# Designing a nanobody against a RelE/ParE family toxin

Target, a bacterial type II toxin-antitoxin system RelE/ParE family toxin: MVFIESSRFSDRRRRYLDDDAFRSLQNLILMHPEQGRLIRGGRGLRKIRFAPSGRGKSGAFRVIYYLAVGESIIYLLDLYSKSDKDDLTPDEIKALAALIKP

Starting nanobody (VHH), numbered sequentially rather than by an antibody scheme: EVQLQASGGGLVQAGGSLRLSCAASGSNFRLIAMAWYRQSPGKERELVAKSTRKSNTYADSVKGRFTISNDAAKNTVDLQMNSLKPEDTAVYYCNAAYQYGYKEDDVLSLVWGQGTQVTVSS

The site on the toxin comprised a helical stretch (S24, N27, L28, L30, M31), a loop (H32–Q35, R37), a strand (I48–A51) and nearby residues including S53, G56, K57 and A60. The nanobody's CDR3 ran along the strand and reached the helix, which CDR1 and CDR2 also touched. All structures and outcomes below are model predictions, unconfirmed by experiment.

Each round altered the current lead, the best design up to that point. Substitutions always refer to the nanobody.

## Round 1: A96G + A97Y + E104D + D106E

This CDR3 variant scored far below the starting design. Nanobody A97 had rested against toxin M31, while the other altered residues had made little or no contact. The model could not place the variant reliably, so no single substitution could be blamed.

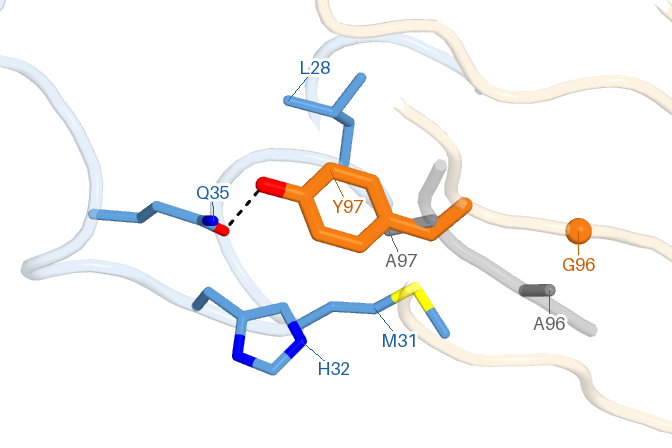
A97Y and A96G near toxin L28, M31, H32 and Q35, with old side chains gray, new ones orange and target residues blue. Only one of the repeated predictions is pictured each time, with dashes for its possible hydrogen bonds; a bond that most other predictions lack is treated as absent in the text.

## Round 2: D106Y

D106Y was predicted to be tolerated, without displacing the lead. The aspartate had grazed toxin R49 and K57, and the tyrosine grazed only R49. Nanobody D105 gained salt bridges to both, suggesting that one acidic residue could serve this basic patch.

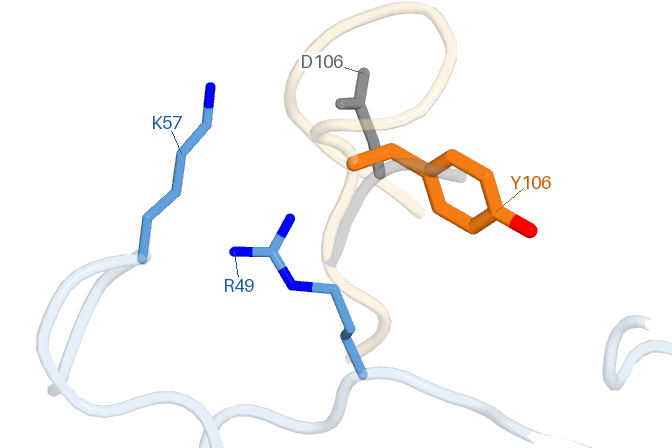
D106Y beside toxin R49 and K57.

## Round 3: A96L + L110R

The pair was predicted to be very damaging. Nanobody L110 had lain against toxin N27, L28 and M31, and A96 had brushed M31. A charge on this largely nonpolar surface, or crowding at position 96, might explain the result, but there was no dependable pose to inspect.

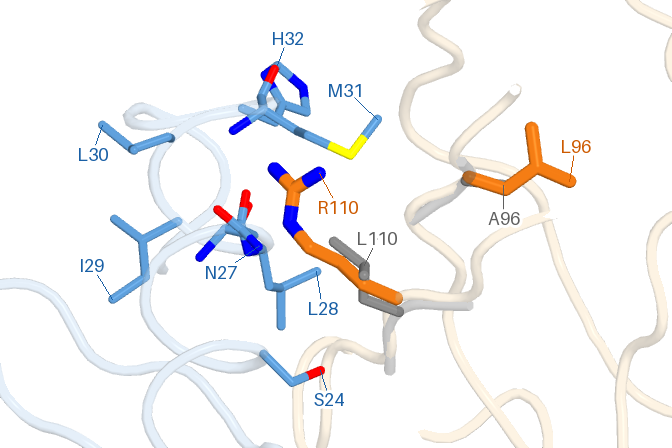
L110R and A96L, laid onto the earlier design's pose, near toxin N27, L28 and M31.

## Round 4: I32L + Y100L

This variant probably underperformed the lead in silico. In CDR1, I32 had leaned on toxin H32, whereas leucine only skimmed toxin Q35. Nanobody L100 kept the tyrosine's contacts with toxin G56 and K57 and added a backbone hydrogen bond to K57, with which nanobody D106 also formed a salt bridge. The lost histidine contact may have outweighed these gains.

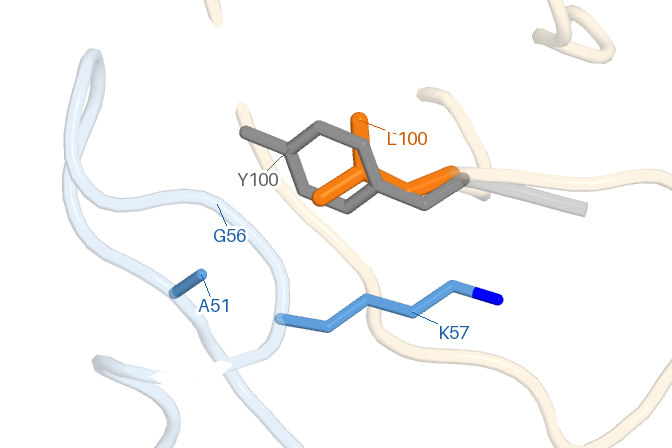
Y100L beside toxin A51, G56 and K57.

## Round 5: V107Y

With V107Y, the nanobody was predicted to bind much more weakly. Valine had nestled among toxin R49, F50, A51, K57 and A60. Tyrosine no longer reached F50 or A60, and nanobody Y100 lost toxin G56. The ring was probably too large for a recess suited to a compact nonpolar side chain.

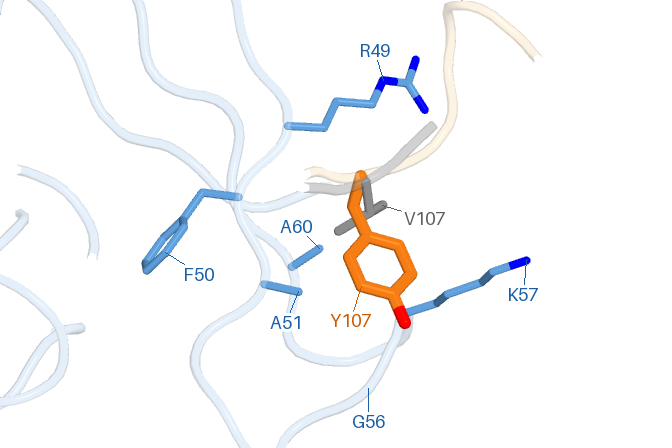
V107Y among toxin R49, F50, A51, G56, K57 and A60.

## Round 6: A97M

A97M outperformed the starting design in silico and became the current lead. Alanine had reached only toxin M31, while methionine also touched L28, H32 and Q35. Its long, flexible side chain presumably filled space that alanine had left empty.

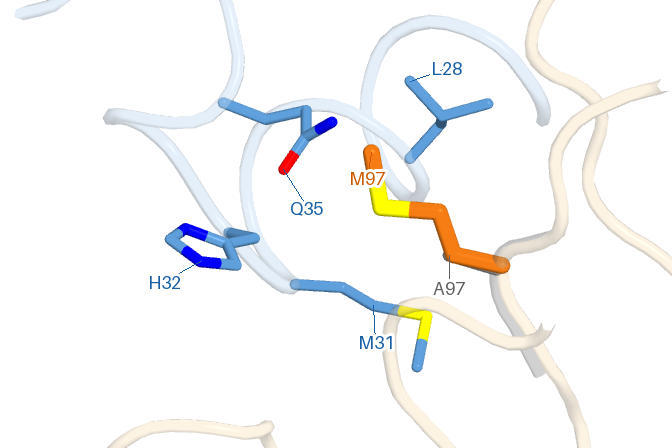
A97M against toxin L28, M31, H32 and Q35.

## Round 7: K54E + L108Y

Predicted to be advantageous, this pair was carried forward. In CDR2, K54 had hardly met toxin E34, whereas glutamate hydrogen-bonded to toxin H32. Nanobody Y108 retained the leucine's contact with toxin I48 and its backbone hydrogen bonds to R49 and A51, and exchanged contact with L28 for packing and a hydrogen bond with Q35.

Other contacts shifted too: nanobody A35 met toxin M31, while nanobody E104 lost a salt bridge to toxin R37. Either new hydrogen bond could have contributed to the gain.

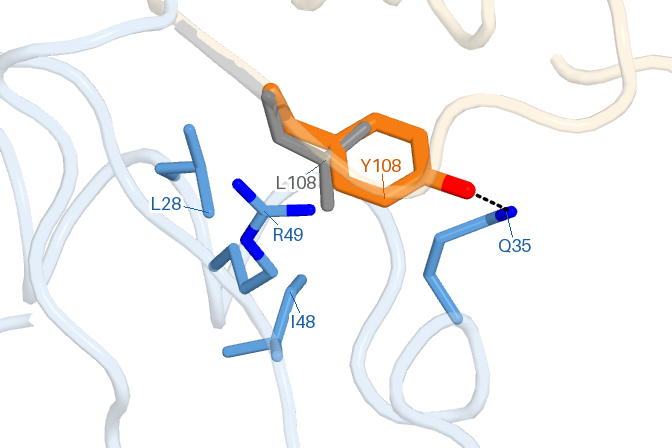
L108Y beside toxin L28, Q35, I48 and R49.

## Round 8: A33G + R53D + S55G + D106P

The combination scored above the current lead and replaced it. Nanobody R53 had lacked a stable partner, but aspartate hydrogen-bonded to toxin H32. Nanobody E54 switched from hydrogen bonding to packing against that histidine, and T52 gained contact with toxin M31. Position 55 stayed clear of the toxin.

There were apparent costs. Nanobody G33 had less contact with toxin M31, P106 gave up a salt bridge to toxin R49, and E54 sat near the like charge of toxin E34. A better CDR2 fit plausibly compensated, though no substitution was tested alone.

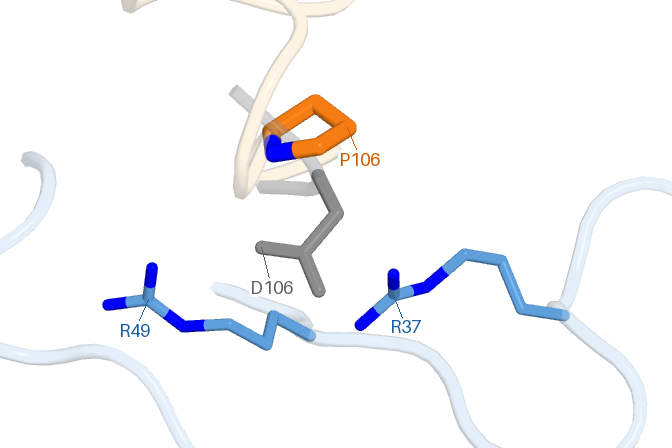
D106P near toxin R37 and R49.

## Round 9: A35S + D53N + G101F + S109P

These substitutions were predicted to be very harmful and yielded no trustworthy pose. In the lead, nanobody A35 had touched toxin M31, D53 had hydrogen-bonded to toxin H32, and G101 had made no lasting contact. Nanobody S109 had hydrogen-bonded to the backbone of toxin A51. Proline cannot donate such a bond and restricts the backbone, making it one possible cause.

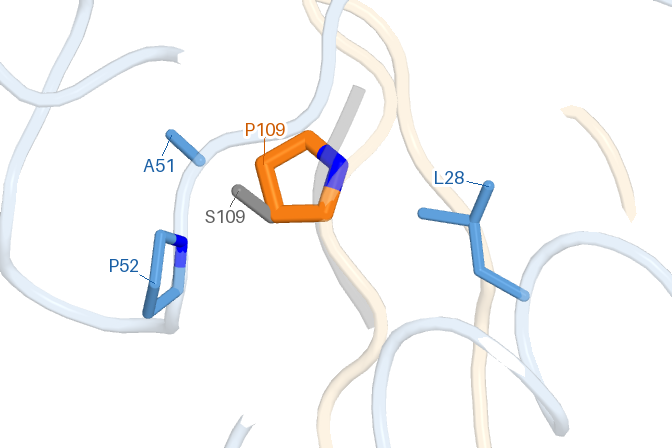
S109P, laid onto the earlier design's pose, near toxin L28, A51 and P52.

## Round 10: Y100T

Y100T was predicted to be harmless but no improvement, so the lead stood. Threonine lost the tyrosine's contacts with toxin G56 and K57, and nanobody V107 also lost K57. Contact with this loop therefore appeared dispensable.

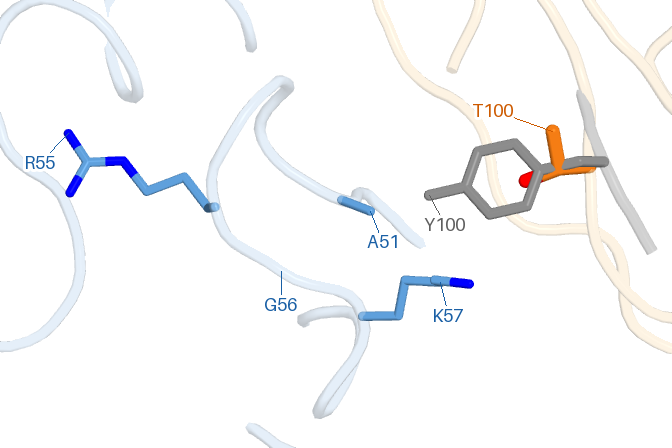
Y100T near toxin A51, R55, G56 and K57.

## Round 11: G33T + Y100R + E104D + P106V

The variant fell far below the lead in silico, and its placement was uncertain. Nanobody Y100 had lain against toxin G56 and K57, while G33, E104 and P106 had lightly touched toxin M31, R37 and R49, respectively. Arginine might have been repelled by the basic loop, but its effect was not isolated.

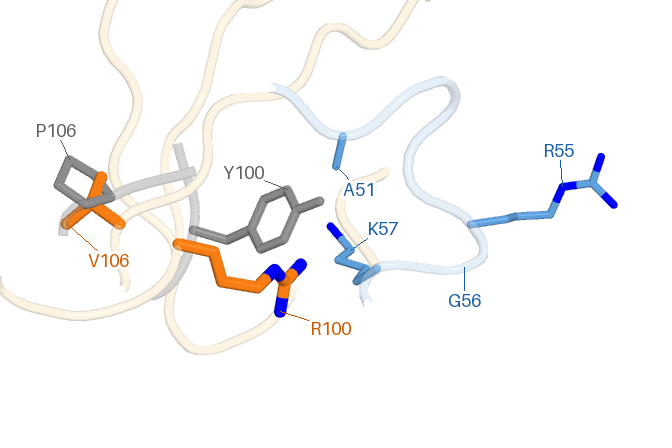
Y100R and P106V, with toxin A51, R55, G56 and K57.

## Round 12: E54D + Y98H + V107S + S109I

Much weaker binding was predicted for this set. Nanobody S107 only grazed toxin R49, abandoning the valine's recess. I109 touched toxin A51 and S53 but lacked the serine's hydrogen bond. Nanobody D54 lost contact with toxin H32 while remaining near E34, and position 98 had no regular partner before or after. The losses at 107 echoed round 5, although the blame here could be shared.

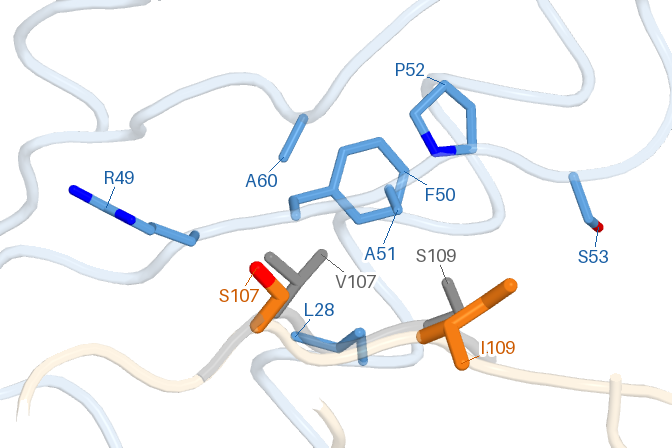
V107S and S109I, with toxin R49, F50, A51, S53 and A60.

## Round 13: I32V

I32V scored level with the lead and was not kept. Valine preserved the contact with toxin H32 and added Q35, while CDR3 lost some contact with toxin G56 and K57. Like isoleucine, and unlike the leucine of round 4, valine branches close to the backbone, which may suit this spot.

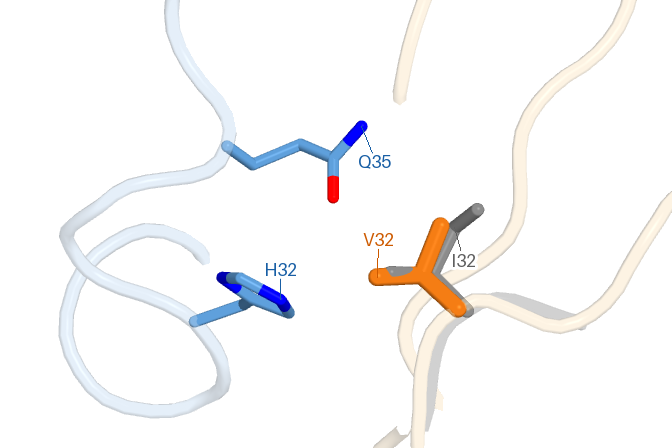
I32V beside toxin H32 and Q35.

## Round 14: Y108H

Histidine was predicted to be tolerated here, leaving the lead unchanged. Like the lead's tyrosine, it touched toxin L28, Q35 and I48, hydrogen-bonded to Q35 and paired through its backbone with R49 and A51. An added hydrogen bond to the R49 backbone brought no evident benefit. Either polar ring seemed adequate.

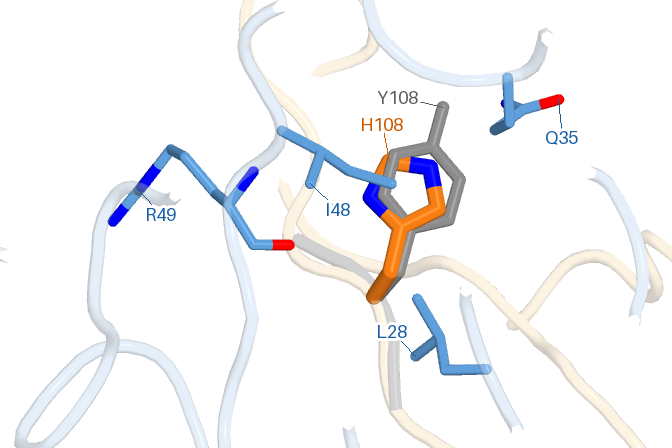
Y108H beside toxin L28, Q35, I48 and R49.

## Round 15: T52S

T52S was predicted to be highly damaging. Threonine had sat against toxin M31 and H32, and serine held neither contact. Nanobody E54 regained its hydrogen bond to H32, evidently without compensating. The residues differ by only a methyl group, which probably supplied important packing.

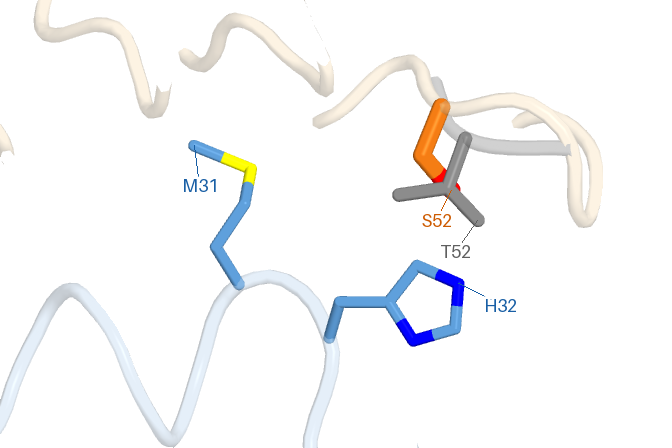
T52S beside toxin M31 and H32.

## Round 16: Y100H + D105I

This pair scored far below the lead. Nanobody D105 had formed a salt bridge and a backbone hydrogen bond with toxin R49, whereas isoleucine merely rested against it. H100 only brushed toxin A51 and K57, and nanobody I32 lost toxin H32. Since the contacts of Y100 had seemed expendable in round 10, losing the aspartate was the likelier cause.

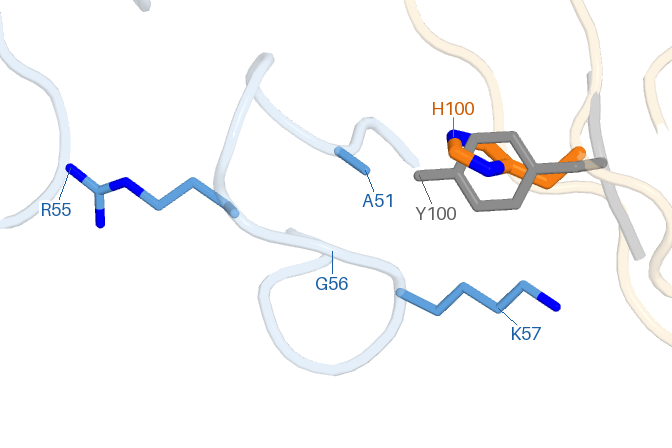
Y100H near toxin A51, R55, G56 and K57.

## The final design and what the toxin favors

The best design came from round 8 and carried A33G + R53D + K54E + S55G + A97M + D106P + L108Y. It scored far above the start, with a confidently predicted interface.

Final sequence: EVQLQASGGGLVQAGGSLRLSCAASGSNFRLIGMAWYRQSPGKERELVAKSTDEGNTYADSVKGRFTISNDAAKNTVDLQMNSLKPEDTAVYYCNAMYQYGYKEDPVYSLVWGQGTQVTVSS

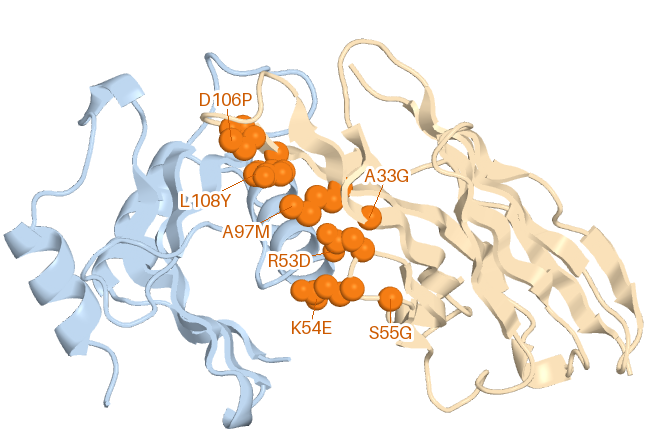
The final complex, with the toxin pale blue, the nanobody pale orange and side chains that differ from the start as orange spheres.

The predictions favor close packing around toxin L28, M31 and H32. Methionine at nanobody position 97 and threonine at 52 had the clearest support, with isoleucine or valine suitable at 32. Nanobody D53 supplied a hydrogen bond to toxin H32, and L110 covered toxin N27 and L28, though neither was tested alone.

Along the toxin's strand, they favor a compact valine at nanobody position 107 and a tyrosine or histidine at 108 that pairs with the backbone and reaches toxin Q35. Aspartate at 105 for toxin R49 and serine at 109 for the toxin A51 backbone also seem worth keeping. Nanobody positions 100 and 106 each tolerated a very different side chain.

The clearest things to avoid are a bulky ring at 107 and trimming T52 to serine. On evidence from combined substitutions only, the predictions also disfavor serine at 107, arginine at 110, and removing the polar side chains at 105 and 109.